Interviewer: The target is a DUF2283 domain-containing protein: MTKMRHLKGKGKYDYDYINDILFFKVKDREYVRSIEFSNMVFDIDLEDFIVGMQIFEASKFLHIPKMYLKDIPKWNCNFTIKNGIVEINLFFQVSMRNKIIEKNPIIQQPTELPNSQIFIAVPA

The starting binder is a nanobody, numbered sequentially along its chain: QVQLQESGGGLVQAGGSLRLSCTYSGQLFGVNLIGWFRQAPGKERETVATILLGGSYIQYADAVKGRFTISRDNAKDTVYLEMNSLKPEDTAVYYCASARYDWRRLVVDNWGQGTQVTVSS

Structure prediction before any mutation:
């Protein structure tokens, strides 16, 4: 039985409105390398944990107008790496036309990263 | 380290076209993006276009959208900038560079030597 490595951390995000890029990172962790997939870049620390992410063309990827990405009240993401597959489970709320709408995209891809689970949350 | 070499610059009439090439070599550790940047006389260096090395994402500056096309040929370790409908304000030294994002900031790790593009009226 392979033991799952865990990282739980507080994160932060920012949105580059002009370039339509969402940035996520774990606070107080530094990355040493990055890997790319489609419209995303994942930042990897010295222990092979995912500790950051950039989403390019974020409004198109999420199907949310750019103006609503400027202020995201709550978000977290869960990376599960198991048997050569990373599953990225994003959860966030957006305020659209005075209503809170939840978005939960899930992405999967092959990876050479070791088995681990990373949970990143941004406090409200 | 990544080494980059630009070519293809020159003098062209307004409305004309040029194709710039950037051949890169060396260790690509930590490199996510290759980009074209430019610096006009008396101005700061600015981003023109960027491309993810391992993905399909491409980004252009507003001033060049619809006129310039960035592409890559991984078999030749080369990134191209195809410049069409050139204007005198496109006159600049064009640089190829390797880059990454550090948080929100685009950080250039290595610069090429630059190639001059001059667009006459």
């Amino acid at each position: 039985m392979t033991k799952m490595r865990h990282l739980k951390g507080k994160g932060k995000y920012d949105y580059d409105y002009i370039n339509d890029i969402l940035f996520f990172k774990v606070k107080d962790r530094e990355y040493v390398r990055s890997i790319e997939f489609s419209n995303m870049v994942f930042d990897i620390d010295l222990e092979d944990f995912i500790v950051g992410m950039q989403i390019f063309e974020a409004s198109k990827f999420l199907h949310i107008p750019k103006m609503y990405l400027k202020d995201i009240p709550k978000w977290n993401c869960n990376f599960t790496i198991k048997n050569g597959i990373v599953e990225i489970n994003l959860f966030f709320q957006v305020s659209m036309r005075n209503k809170i709408i939840e978005k939960n995209p899930i992405i999967q891809q092959p990876t050479e990263l070791p088995n681990s689970q990373i949970f990143i949350a941004v406090p409200a | 380290q990544v080494q980059l070499q630009e070519s293809g610059g020159g003098l062209v009439q307004a409305g004309g076209s040029l194709r710039l090439s950037c051949t890169y070599s060396g260790q690509l550790f930590g490199v996510n993006l290759i980009g074209w940047f430019r610096q006009a006389p008396g101005k700061e260096r600015e981003t023109v276009a960027t491309i993810l090395l391992g993905g399909s994402y491409i980004q252009y500056a507003d001033a060049v959208k619809g006129r310039f096309t960035i592409s890559r040929d991984n078999a030749k370790d080369t990134v191209y900038l195809e410049m069409n409908s050139l204007k005198p304000e496109d006159t600049a030294v064009y640089y190829c560079a390797s880059a990454r994002y550090d948080w929100r900031r685009l950080v250039v790790d290595n610069w090429g030597q630059g190639t001059q593009v001059t667009v006459s009226s």

Where do they meet?

Designer: Mostly along the target's strands. The binder's CDR3 loop covers target F23 and nearby charged residues, CDR2 meets target E36 and F56, and CDR1 touches target R33 and V41. Every structure and effect on binding here is computed rather than measured.

Interviewer: Binder G54 in CDR2 hydrogen-bonds through its backbone to target E36. Should G54R go into affinity maturation?

Designer: It's optional; predicted binding is unaffected, so the starting design stays. Arginine keeps that bond and adds packing and a salt bridge with E36. The cost of desolvating the charges may cancel the benefit.

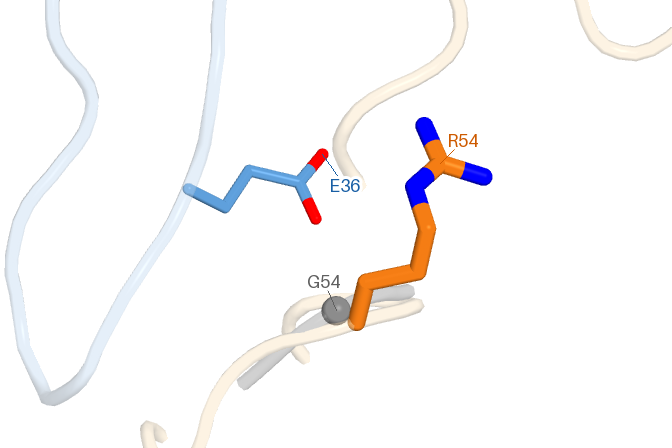
G54R beside target E36, with the old residue gray, the new one orange and the target blue. Each close-up shows one of several predicted models, with close polar atoms joined by dashes; some don't hold up in repeat predictions, and the text doesn't count them.

Interviewer: In CDR3, R100 hydrogen-bonds to target Y31, and W103 lies against target K12 to D14 and F23 to K25. Is R100I+W103L the better binder?

Designer: No, it's predicted comparable and isn't kept. I100 only grazes target Y31, while L103 retains target K12, D14, F23 and K25. The substitutions could both be neutral or could offset each other.

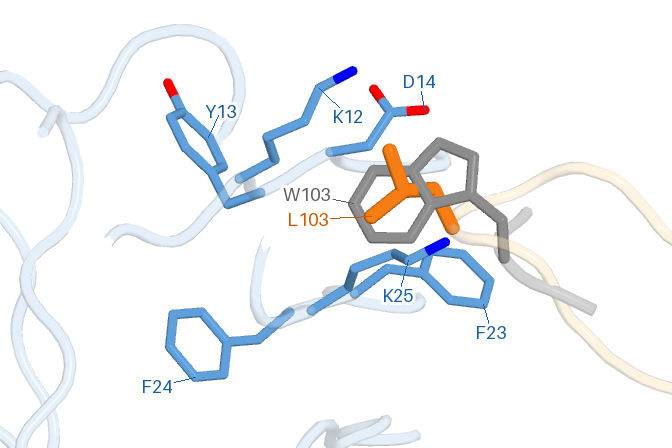
W103L with target K12 to D14 and F23 to K25.

Interviewer: Is W103L alone, on that same patch, worth it?

Designer: Probably, yes. A gain in binding is predicted, making it the running best. Leucine again touches target K12, D14, F23 and K25, while binder G30 and N32 gain hydrogen bonds to target V32 and Y31. A smaller side chain may let the loops settle better. This also suggests that R100I cancels the gain in the double mutant.

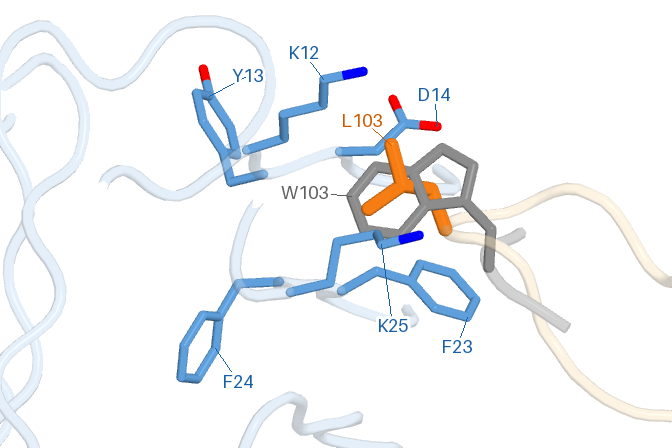
W103L among target K12, D14, F23, K25 and their neighbors.

Interviewer: The backbone of CDR2's L53 bonds to target E36. CDR3's Y101 rests on target F23 and Q54, its backbone bonding to target Y31. After L53R+Y101P, is binding more or less avid?

Designer: Far less, by prediction, so both are dropped. No reliable bound arrangement emerges. Proline removes an aromatic ring and constrains the backbone, which could disrupt CDR3, but L53R may also be responsible.

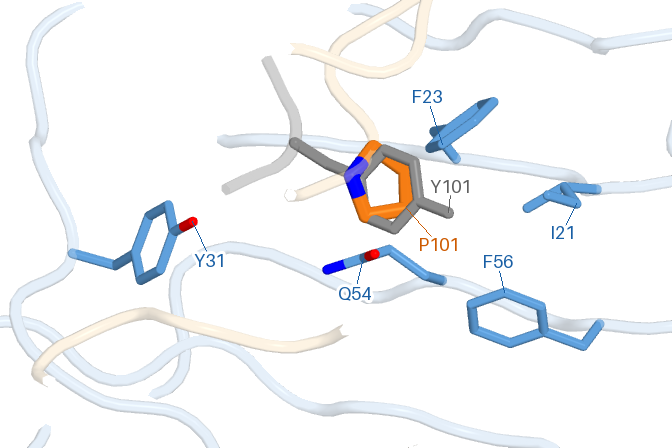
Y101P with target I21, F23, Y31, Q54 and F56.

Interviewer: Binder R100 now leans on target Y31, and L103 on target K12, D14, F23 and K25. Does R100L+L103F undermine the running best?

Designer: Yes, predicted binding falls, and the pair is set aside. L100 still touches target Y31 and F103 adds target Y13, but binder Y101 loses its backbone bond and R104 its packing. Bulk at 103 may displace neighbors, though this mutant can't separate the substitutions.

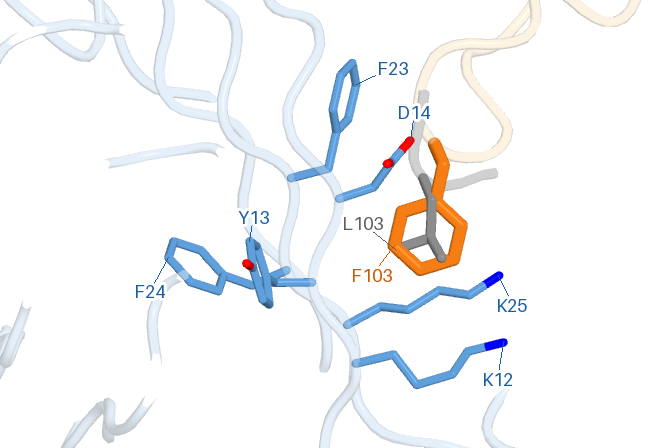
L103F with target K12 to D14 and F23 to K25.

Interviewer: CDR3's R104 forms a salt bridge with target D14, bonds to the backbone of target Y15 and touches target F23. Should R104F go forward?

Designer: No; it's predicted to undermine binding severely, leaving the binder's placement uncertain. Phenylalanine offers neither charge nor side-chain hydrogen bonds, which this spot probably needs.

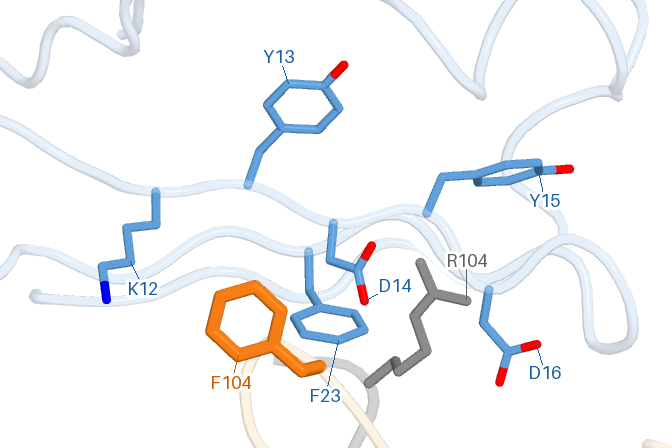
R104F with target K12 to D16 and F23.

Interviewer: Back to binder R100, lying against target Y31. Is R100L alone the better binder?

Designer: No, it's predicted worse, so arginine stays. Leucine also rests on Y31, so the contacts don't explain it. Arginine's charge may suit the aromatic ring, which would fit isoleucine's apparent cost too.

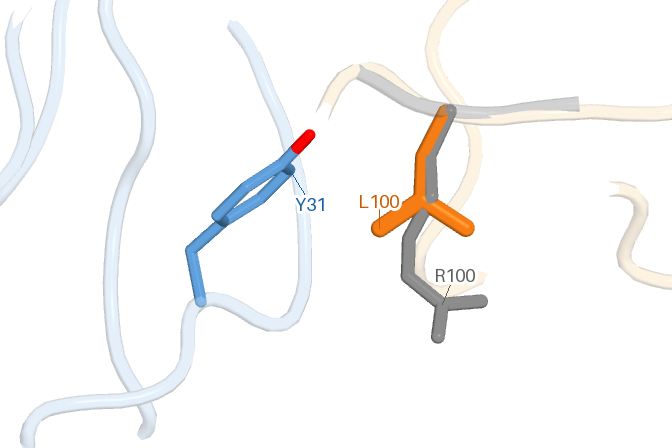
R100L beside target Y31.

Interviewer: CDR1's N32 hydrogen-bonds to target Y31 and S34 and lies against that tyrosine. Is N32S worth it?

Designer: Probably, yes. Binding is predicted to rise, and N32S joins W103L in the running best. Serine only brushes target S34, E36 and V41, while binder G30 switches its backbone pairing from target V32 to S34. The smaller residue may let CDR1 sit more comfortably along the strand, even though CDR2 loses bonds to target E36.

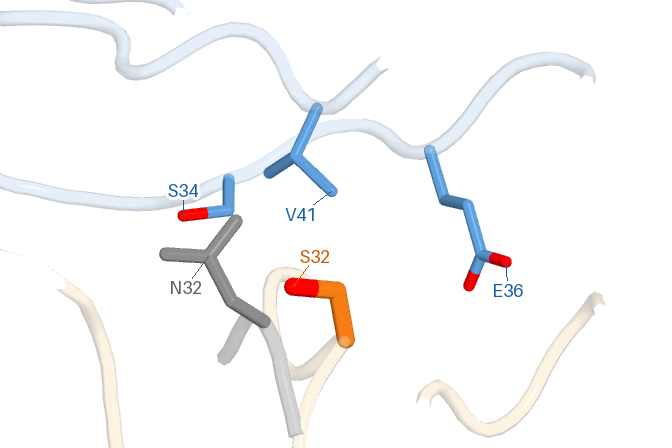
N32S near target S34, E36 and V41, with the old binder laid onto the new pose.

Interviewer: CDR2's Q59 touches target N19 and I21. After Q59L, is binding more or less avid?

Designer: Apparently neither; predicted binding is unchanged, as is the running best. Leucine keeps only target N19, while binder S56 and Y57 gain bonds to the target backbone. Gains and losses may balance.

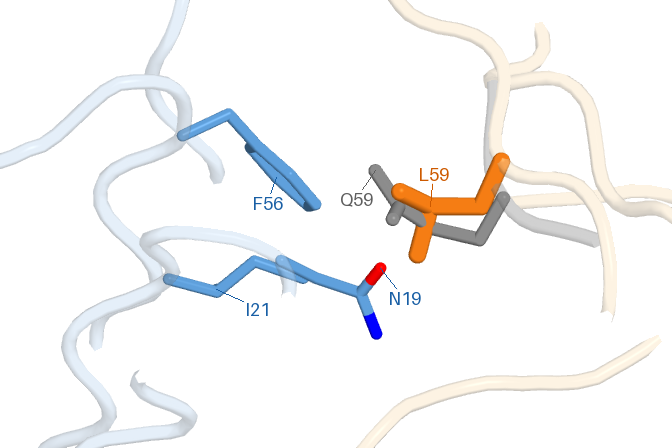
Q59L with target N19, I21 and F56.

Interviewer: CDR2's L52 nestles against target E36, V41 and F56. Does L52R undermine that?

Designer: Yes, modelled binding weakens, so leucine stays. Arginine keeps target F56, forms a salt bridge with target E36 and bonds to the backbone of target S38, but leaves V41. New polar contacts seem a poor exchange for a hydrophobic fit.

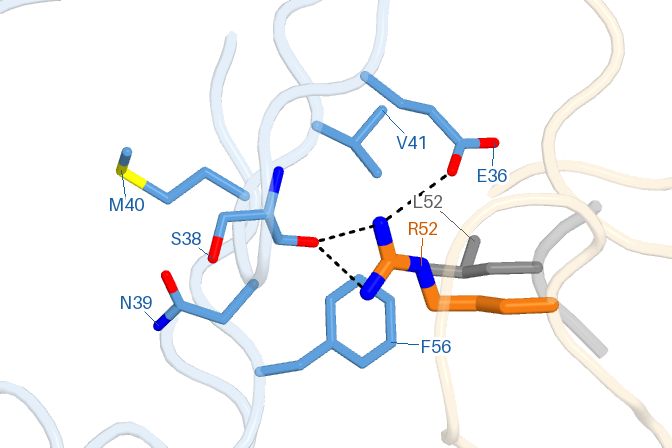
L52R with target E36, S38 to V41, and F56.

Interviewer: Binder L103 touches target K12, Y13, F23 and K25, while R104 pairs with target D14 and contacts target Y15, D16 and F23. Should L103H+R104W go into maturation?

Designer: No; a large loss of binding is predicted, with no trustworthy pose. As with R104F, an aromatic ring replaces the charge facing target D14. That is a plausible cause, though histidine may contribute.

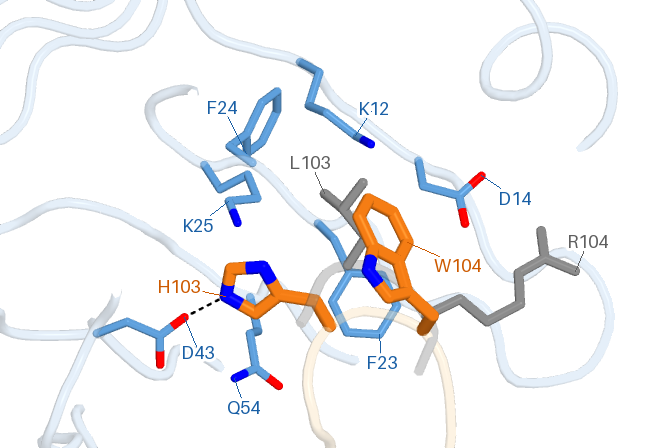
L103H+R104W with target residues including K12, D14, F23 and K25.

Interviewer: Binder S32 skims target S34, E36 and V41, and CDR3's D102 forms a salt bridge with target K25. Is S32H+D102Y the better binder?

Designer: No, it's predicted far worse and is discarded. The complex is too uncertain to show contacts. Crowding at 32, the missing charge at 102, or both could explain it.

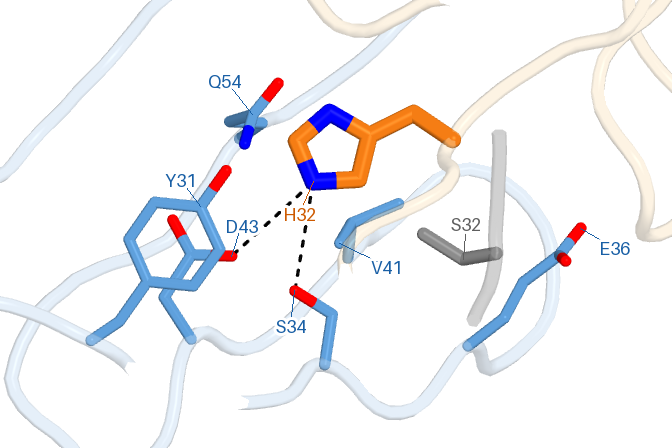
S32H with target residues including Y31, S34, E36 and V41.

Interviewer: What about L52N, where the binder's leucine meets target E36, V41 and F56? Worth it?

Designer: Probably not; binding is predicted to fall sharply, so it isn't kept. Asparagine hydrogen-bonds to target E36 but gives up the packing, and binder Y101 loses target F56 too. A short polar group probably leaves this hydrophobic patch poorly covered.

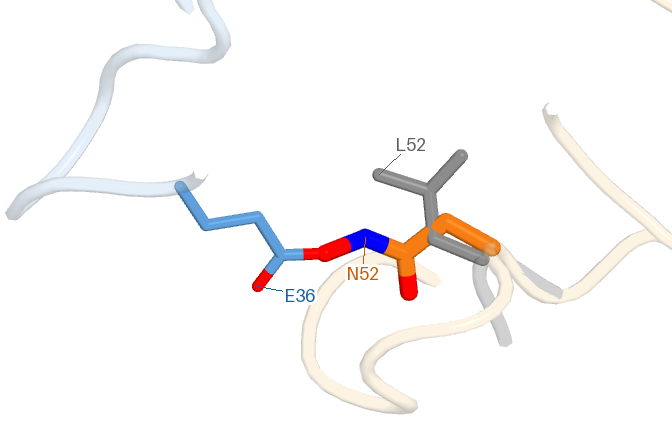
L52N beside target E36, with the old binder laid onto the new pose.

Interviewer: Binder Q59 contacts target N19 and I21, and CDR3's D109 scarcely reaches target Y31. After Q59L+D109Y, is binding more or less avid?

Designer: More avid, by prediction, and both enter the running best. L59 touches target N19, and Y109 still only grazes target Y31. Binder F29 gains packing against target V32, and the backbones of binder G30 and S56 gain bonds to target Y31 and E36. Since Q59L alone looks neutral, D109Y seems to matter, by itself or in combination, perhaps through a shift in the loops.

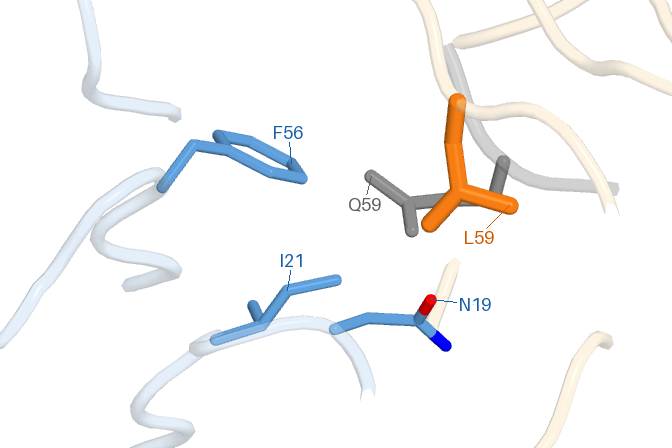
Q59L beside target N19, I21 and F56.

Interviewer: CDR1's G30 now bonds through its backbone to target Y31, and binder L52 still covers target E36, V41 and F56. Does G30L+L52V undermine the running best?

Designer: Yes, computed binding drops, and neither is retained. L30 keeps the backbone bond, but V52 misses target V41, and binder F29 loses target V32. Valine may be too short, or CDR1 may need glycine's flexibility.

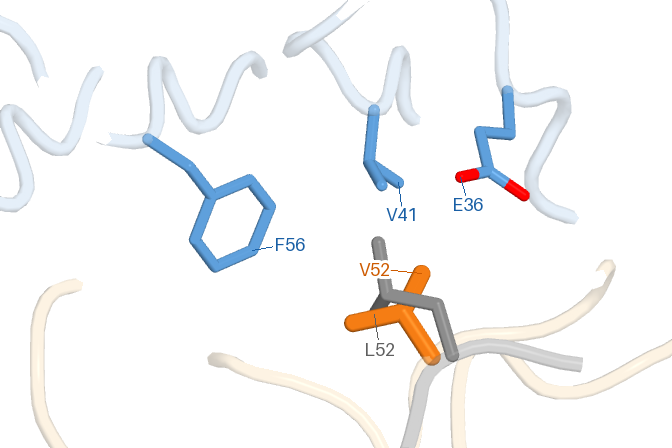
L52V with target E36, V41 and F56.

Interviewer: CDR2's G55 makes a backbone hydrogen bond to target E36. Should G55H go forward?

Designer: No; it's expected to undermine binding. Histidine keeps that bond, touches target E36 to S38 and bonds to the S38 backbone, but binder S56 loses its bonds and packing with E36. Glycine may allow the turn that positions its neighbor.

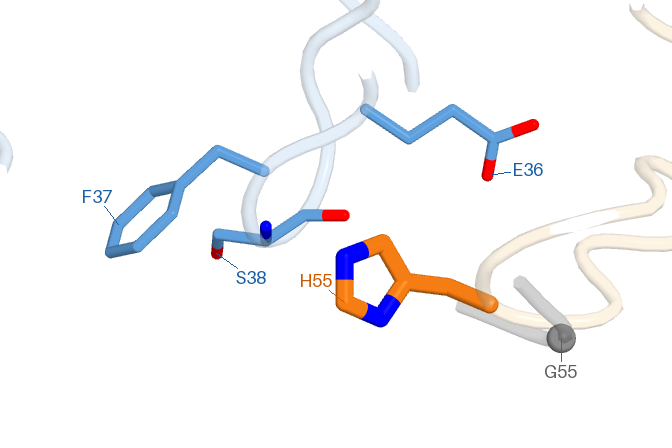
G55H with target E36, F37 and S38.

Interviewer: With Q59L+D109Y in place, binder L52 sits on target E36, V41 and F56. Is L52N the better binder in this background?

Designer: No, it's again predicted far worse, this time without a dependable pose, so leucine stays. The likely need for hydrophobic packing holds in both backgrounds.

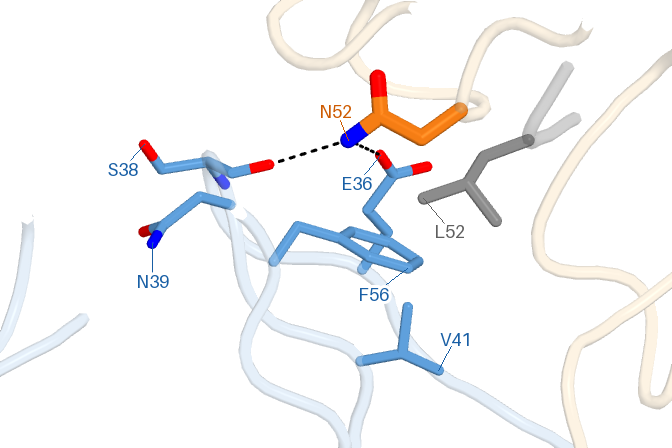
L52N with target E36, S38, N39, V41 and F56.

Interviewer: Which design comes out best overall?

Designer: N32S+Q59L+W103L+D109Y, with a confidently modelled interface and far better predicted binding than the start: QVQLQESGGGLVQAGGSLRLSCTYSGQLFGVSLIGWFRQAPGKERETVATILLGGSYILYADAVKGRFTISRDNAKDTVYLEMNSLKPEDTAVYYCASARYDLRRLVVYNWGQGTQVTVSS

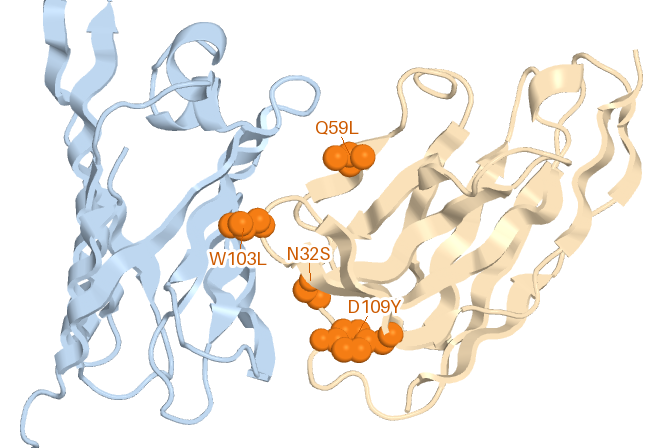
The final complex, with the target pale blue, the binder pale orange and the substituted side chains as orange spheres.

Interviewer: So what does this target want from a binder?

Designer: In CDR2, the predictions favor leucine at 52 over target V41 and F56, and glycine at 55 in a turn that hydrogen-bonds to target E36. In CDR3, they favor arginine at 104 facing target D14, arginine at 100 against target Y31, and leucine rather than tryptophan at 103. Binder Y101 on target F23 and binder D102 opposite target K25 look worth keeping, though the evidence comes only from double mutants. A small serine at binder position 32 is favored, as is tyrosine at 109 alongside leucine at 59.

They argue against polar or charged residues at binder position 52, aromatics at 104 and aliphatic replacements at 100. They also warn against adding contacts at the expense of those a neighboring residue already makes.